# Designing a minibinder against a Pacearchaeota leucine-rich repeat protein

The target is a leucine-rich repeat domain-containing protein from Candidatus Pacearchaeota archaeon CG10_big_fil_rev_8_21_14_0_10_31_24.

Target sequence: MDIRKTPAKSVESLHPISDETRAIILREIGKDYQYAYQLPKVLDLSCTNLVDVSALGGVKILWLNGCTKVTDVSALGYVETLDLRGCTKITDVSALGGVKYLDLDGCTGIIDVSTLGGVEWLSLEGCTGITDVSMLGDVKDLWLSGCTGITDFSMVPQASRD

Starting binder: MRRELEALERRVEEAAEEMREAGHDAEPLEEVVEELKEYVEDEGGDSERLYRKLAELYRELLKYAAASPLWVVLRELEKLLEKVERRRR

The two are predicted to dock like this:
């Protein structure tokens, strides 16, 4: 896998920034990266064909949004900021409870989020497979819009669900 | 929008501190909050103006996207821009 050719950081939901501008931003952020023994603290691998992320656990801020072939994220539990939006083949997030800022929007394959109660900022928007969020009452910023499988929000009064 | 404003205000304080410690001007972060406050307090004012202003500020802030608190602000701003986009139609 050639990390130097990683596409732009994910701004795909933003209309004012063109695809060309986004690509330029990624080239500036990533142009000095080397395929070496030490990865940068901030790494944008969004929208790539990446499959194996087991070597990325030392990254501080990691974009993997749109990496639709990623399935095993068990090595990423020490990443501080982890963007996994649209990683539709992920099913097991039990290793991610130590992540501080975690974005799982559109991860439709996730069912069990019971281990994520220690996450500070957690977005599960569009995670249609989850039904039980009762363990998430201590999450300071919790985003649940589009979680159509949830019927009981009484344990998460702090959640944004619209 | 009020809930989104409250979330954003908390995160802006963290991100602004980190930006200033790095020697960067945090004024664009403060402006995001002020524009949103004005819009919310004026009963959903001009959503077209709000969208254009927030998108401009988002682009300015993107230049500094190397810090976790700023990542959170940018992500919350992305969510807000989607909602405002729907209202401006």
């Amino acid at each position: 896998m050639d990390i130097r050719k990683t596409p732009a950081k994910s701004v795909e939901s933003l209309h004012p920034i063109s695809d060309e501008t986004r690509a330029i931003i990624l080239r500036e952020i990533g142009k000095d990266y080397q395929y070496a023994y030490q990865l940068p603290k901030v790494l944008d691998l969004s929208c790539t064909n990446l499959v194996d992320v087991s070597a990325l656990g030392g990254v501080k801020i990691l974009w993997l949004n749109g990496c639709t072939k990623v399935t095993d994220v068990s090595a990423l539990g020490y990443v501080e900021t982890l963007d996994l939006r649209g990683c539709t083949k992920i099913t097991d997030v039990s290793a991610l409870g130590g992540v501080k800022y975690l974005d799982l929007d559109g991860c439709t394959g996730i069912i069990d989020v019971s281990t994520l109660g220690g996450v500070e900022w957690l977005s599960l928007e569009g995670c249609t497979g989850i039904t039980d969020v009762s363990m998430l009452g201590d999450v300071k910023d919790l985003w649940l819009s589009g979680c159509t499988g949830i019927t009981d929000f009484s344990m998460v009064p702090q959640a944004s669900r619209d | 929008m009020r809930r989104e404003l409250e979330a954003l205000e908390r995160r802006v304080e963290e991100a602004a501190e980190e930006m200033r410690e790095a020697g960067h001007d945090a004024e664009p972060l403060e402006e995001v909050v002020e524009e949103l406050k004005e819009y919310v307090e004026d009963e959903g004012g001009d959503s077209e103006r709000l969208y254009r202003k927030l998108a401009e500020l988002y682009r300015e802030l993107l230049k500094y996207a190397a810090a976790s608190p700023l990542w959170v602000v940018l992500r919350e701003l992305e969510k807000l821009l989607e909602k405002v986009e729907r209202r401006r139609r």

All structures and binding effects described here come from computer modelling and have not been measured.

## Helix 3 and the charged contacts of helices 1 and 4

The first candidate carries R59I in binder helix 3, where the arginine has no steady contact with the target. It ranks lower than the starting design, which remains the incumbent, the best design so far. The binder shifts on the target, but I59 also finds no lasting partner, so the contacts leave the loss unexplained.

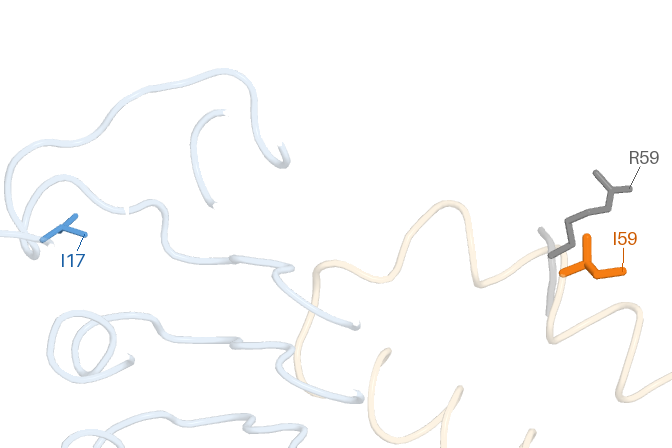
Binder mutation R59I beside target I17, with the old side chain in gray, the new one in orange and target residues in blue. Only one of the repeated predictions is pictured each time, with dashes for its possible hydrogen bonds; the discussion ignores those that don't recur across predictions.

In R3F+K79Y, the binder gives up R3, which hydrogen-bonds to the backbone of target A159, and K79, which forms salt bridges with target D105 and E125, hydrogen-bonds to S123 and lies against W121 and W143. Predicted affinity falls sharply, and the pair is dropped. In a shifted pose, F3 rests on target Q158 and S160, while Y79 keeps the tryptophan contacts and hydrogen-bonds to D105 and S123. Tyrosine cannot supply the positive charge that suits this acidic patch, a likely cost, although R3F may share the blame.

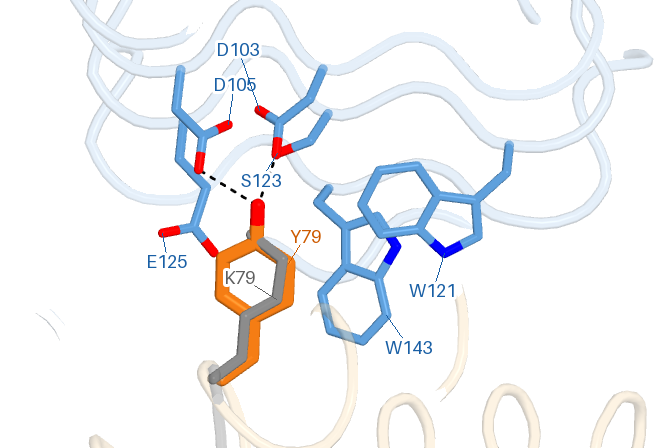
Binder mutation K79Y among target D103, D105, W121, S123, E125 and W143.

R75I+E78F replaces charged residues on binder helix 4. R75 forms salt bridges with target D103 and D105 and lies against W121 and the like-charged R85, while binder E78 pairs with that same R85. This candidate ranks far lower and is discarded. No reliable pose emerges, so its contacts cannot be described. Removing complementary charges plausibly undermines docking, but the two effects cannot be separated.

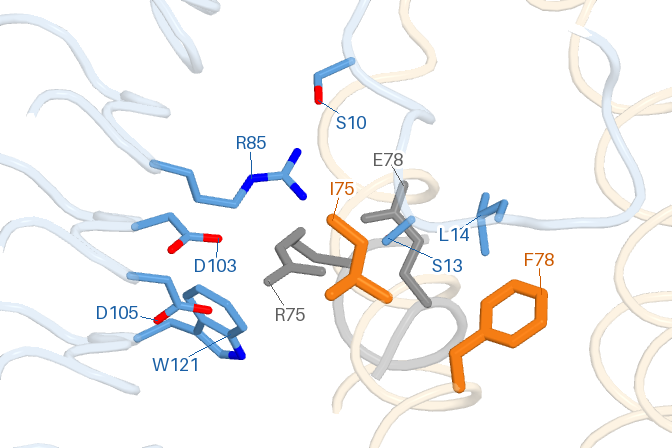
Binder mutations R75I+E78F laid onto the earlier design's pose, with target R85, D103, D105 and W121 among the residues drawn.

## Helix 3 and the start of helix 4

L62Q changes a helix 3 leucine that makes no consistent target contact. The mutation is predicted to stabilize the complex, and this candidate becomes the incumbent. The binder repositions, with Q62 against target V42 and binder Y58 against target W63. Glutamine offers a polar tip on a flexible stem, which may suit a partly exposed edge better than leucine, though the benefit could also come from the new pose as a whole.

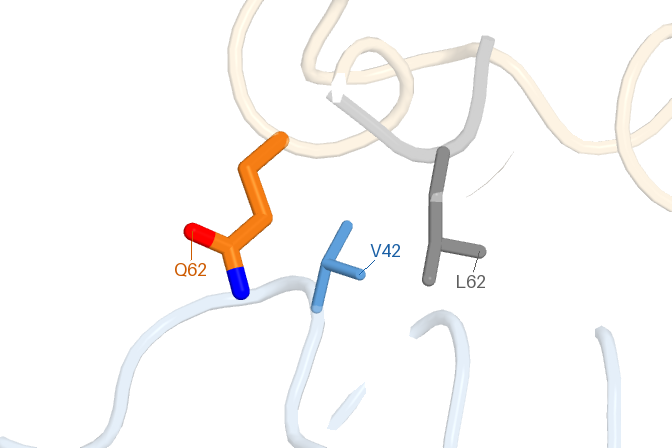
Binder mutation L62Q near target V42, with the old binder laid onto the new pose.

Binder A67, early in helix 4, only grazes target I61. With A67L the ranking is essentially unchanged, so alanine stays. Leucine reaches I61 no better. As the pose moves, binder R10 gains a salt bridge with target D141 and binder A65 meets target W63, but binder Y58, L61 and Q62 lose their packing on target W63 and V42. These changes may roughly cancel.

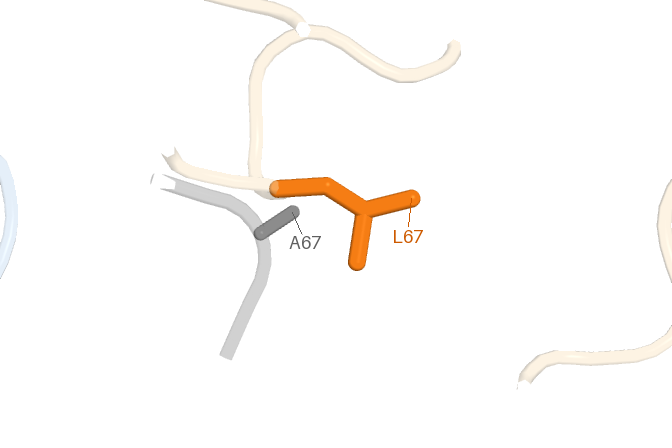
Binder mutation A67L, with no target residue near enough to be drawn.

The next mutation, Y58W, enlarges a binder ring that lies against target R4 and W63. Predicted affinity holds about level, and the incumbent stands. W58 retains the W63 contact but not the one with R4. Elsewhere, binder Q62 leaves target V42, while binder E4 and K83 reach target S160 and W143, respectively. Either aromatic side chain appears adequate here.

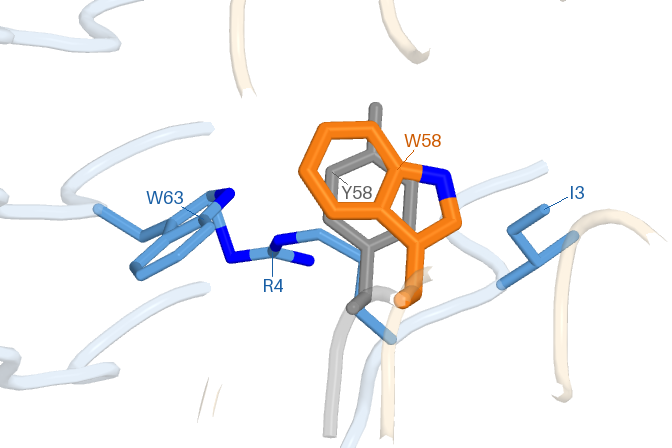
Binder mutation Y58W with target I3, R4 and W63.

R59E reverses the charge of a binder residue that now brushes target L14. The candidate ranks alongside the incumbent and is not kept. E59 has no stable partner, although the backbone of binder A65 gains a hydrogen bond to target K60. Since glutamate is tolerated, lost positive charge is an unconvincing explanation for the earlier isoleucine result. This position may simply prefer a polar residue.

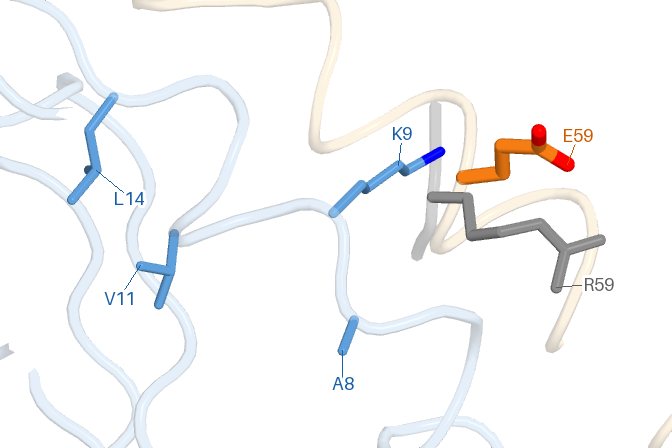
Binder mutation R59E near target A8, K9, V11 and L14.

## Helix 4 and the helices beside it

E76Q+L77A alters neighbours on binder helix 4. E76 hydrogen-bonds to target W121 and lies against W121 and W143, close to the negatively charged D141, whereas L77 has no regular target contact. Predicted affinity rises, and both mutations pass into the new incumbent. Q76 preserves the hydrogen bond and the W143 contact, A77 stays off the target, and binder E4 settles against target S160. An amide can hydrogen-bond without repelling D141, which is an attractive explanation, but a contribution from L77A cannot be excluded.

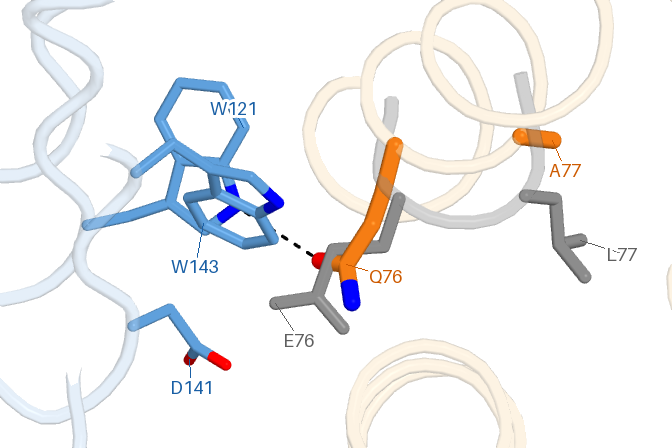
Binder mutations E76Q+L77A with target W121, D141 and W143.

Neither of the helix 3 residues changed in R52K+E56I engages the target persistently. The ranking hardly moves, and the incumbent is retained. K52 and I56 are just as detached, while binder R3 loses its hydrogen bond to the backbone of target A159. That bond appears dispensable in this setting.

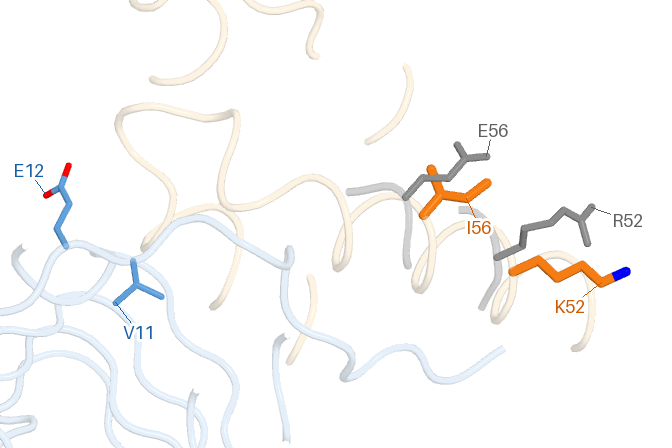
Binder mutations R52K+E56I near target V11 and E12.

R75L+K83R changes binder R75, with its salt bridges to target D103 and D105, and binder K83, which pairs with target E125. Together the mutations are predicted to destabilize the complex, and neither is adopted. R83 keeps the E125 bridge and adds contacts with target W143, S160 and D162. L75 lies against target W63 and W121 but cannot pair with the aspartates, and binder W71 loses its packing on target T81 and Y101. The new contacts, including some from helix 3, apparently fail to make up for these losses.

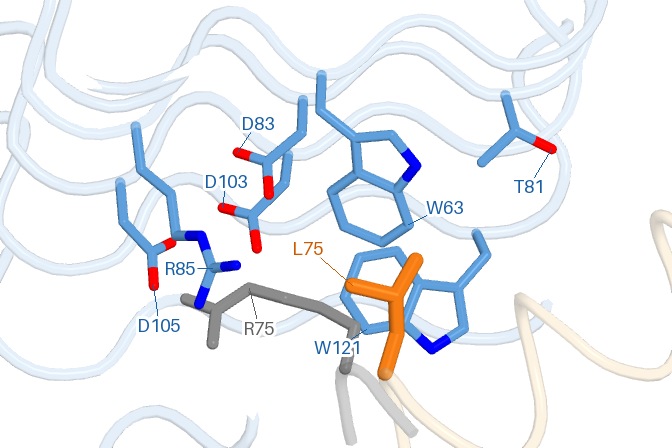
Binder mutation R75L with target W63, T81, D83, R85, D103, D105 and W121.

On binder helix 1, E4G+R11E removes a glutamate that hydrogen-bonds to target S160 and an arginine that forms salt bridges with target E120 and D141. The candidate ranks lower and is set aside. G4 makes only glancing contact with target W143, and E11 places a negative charge beside D141. Repulsion is a likely cause, but glycine also gives up the S160 bond and tends to weaken helices, so either mutation could be responsible.

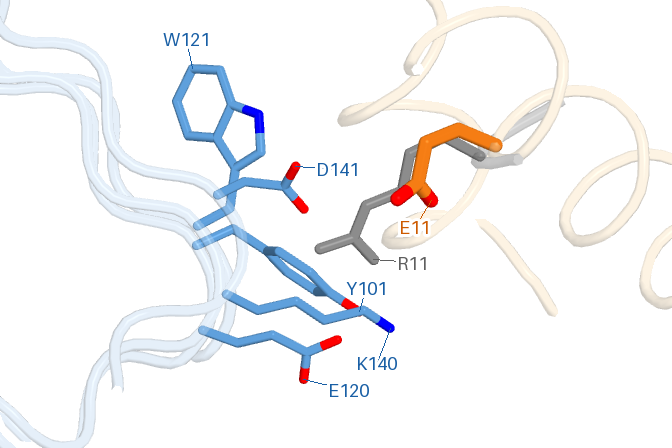
Binder mutation R11E with target Y101, E120, W121, K140 and D141.

R10E+E56L reverses the neighbouring binder arginine, which also pairs with target D141, and replaces E56, which has no steady partner. Predicted affinity is little changed, so the incumbent continues. Neither new residue holds a target contact, and binder K83 gains packing on target W143. The R10 salt bridge seems expendable, perhaps because R11 still serves D141 and E10 is not held against that charge.

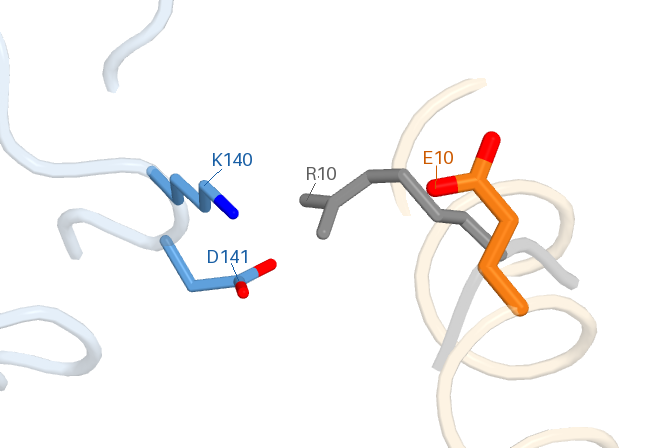
Binder mutation R10E near target K140 and D141.

## The loop before helix 4 and the acidic surface

A65P+L70V changes a binder loop alanine that skims target K60 and a helix 4 leucine with no lasting target contact. This candidate ranks higher and takes over as the incumbent, with both mutations. P65 only brushes target K41, and V70 remains out of contact. The new interactions arise elsewhere: binder Q62 hydrogen-bonds to the backbone of target V42, the backbone of binder Y64 bonds to target K41, and binder L80 meets target W143. Proline may restrain the loop in a useful shape, or valine may adjust the binder's own packing.

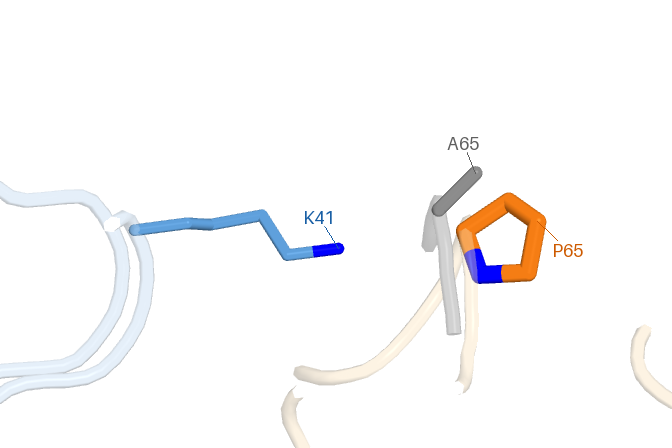
Binder mutation A65P beside target K41.

R11Y+K53M replaces the binder arginine paired with target E120 and D141, along with a helix 3 lysine that has no regular partner. The result is a near tie, and the incumbent stays. Y11 lies against target W121 and hydrogen-bonds to D141, while M53 makes no steady contact. The pose shifts, losing the interactions gained with A65P+L70V but adding others, including a hydrogen bond from binder Q76 to target W143. Position 11 thus seems able to do without a positive charge when a hydrogen-bond donor faces D141.

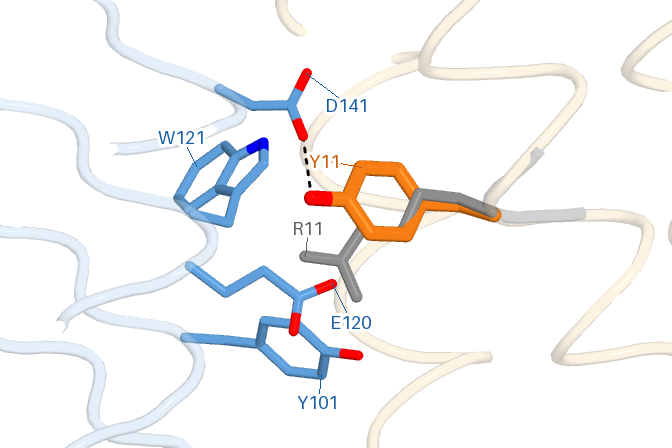
Binder mutation R11Y with target Y101, E120, W121 and D141, the old binder laid onto the new pose.

Y64F removes the hydroxyl from the binder loop residue whose backbone bonds to target K41. Predicted affinity stays about the same, and tyrosine is kept. F64 has no persistent target contact, which suggests that neither the hydroxyl nor that backbone bond contributes much.

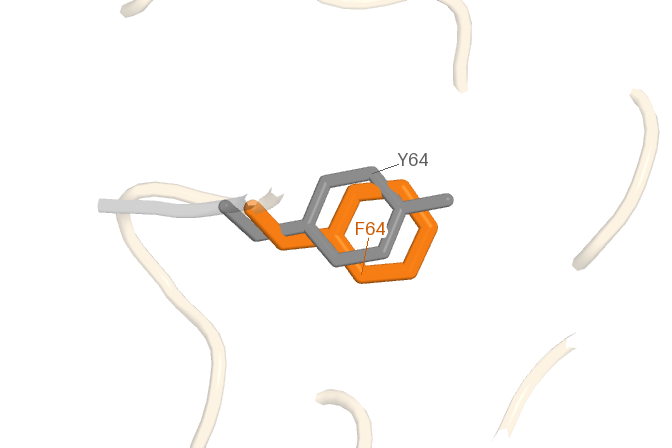
Binder mutation Y64F, with no target residue within drawing range.

R75F+K79E replaces the binder arginine paired with target D103 and D105 and the lysine paired with D105 and E125. The combination is predicted to destabilize the complex severely and is rejected. In an altered pose, F75 lies against target T81, D83, Y101 and W121. E79 pairs with target R85 but sits near the like charges of D83, D103 and D105, and binder Q62 loses its hold on target V42. Aromatic packing probably cannot compensate for turning attraction into repulsion across this acidic surface.

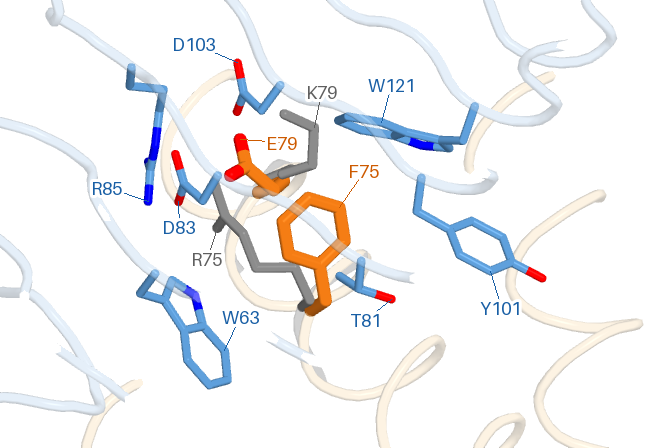
Binder mutations R75F+K79E with target W63, T81, D83, R85, Y101, D103 and W121, the old binder laid onto the new pose.

## The complete interface

The best design overall carries L62Q+A65P+L70V+E76Q+L77A. It ranks far higher than the starting binder, and its interface is predicted with confidence.

Final binder: MRRELEALERRVEEAAEEMREAGHDAEPLEEVVEELKEYVEDEGGDSERLYRKLAELYRELQKYPAASPVWVVLRQAEKLLEKVERRRR

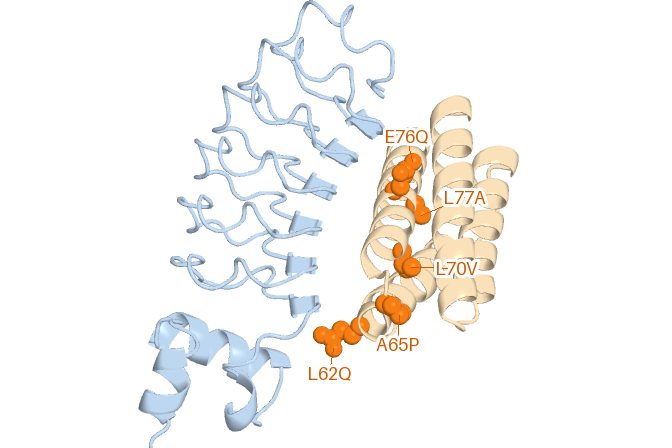
The final complex, with the target in pale blue, the binder in pale orange and side chains that differ from the start as orange spheres.

## What the target wants from a binder

The predictions favor a helix that presents long, positively charged side chains to the target's acidic residues while covering its exposed aromatic rings. Binder R75 and K79 do both, reaching target D103, D105 and E125 as they lie against W121, and binder E78 answers target R85. Every candidate that replaces R75 or K79 ranks lower, although each carries more than one mutation.

Binder W71 and V72 cover an aromatic patch that includes target Y101 and W121, and binder S68 hydrogen-bonds to target E80 and T81. These positions are never varied, so their importance is inferred from contacts alone.

Near target D141, the predictions favor hydrogen-bonding side chains without negative charge: glutamine at binder position 76, and arginine or tyrosine at 11. At the edge formed by target V42 and W63, they favor glutamine at binder position 62 and accept tyrosine or tryptophan at 58. P65 with V70 is favored as a pair, and A77 is supported only alongside Q76.

The changes to avoid are hydrophobic replacements for binder R75 or K79, acidic side chains facing the target's aspartates, and isoleucine at binder position 59. Extra bulk at 58 or 67 brings no predicted gain.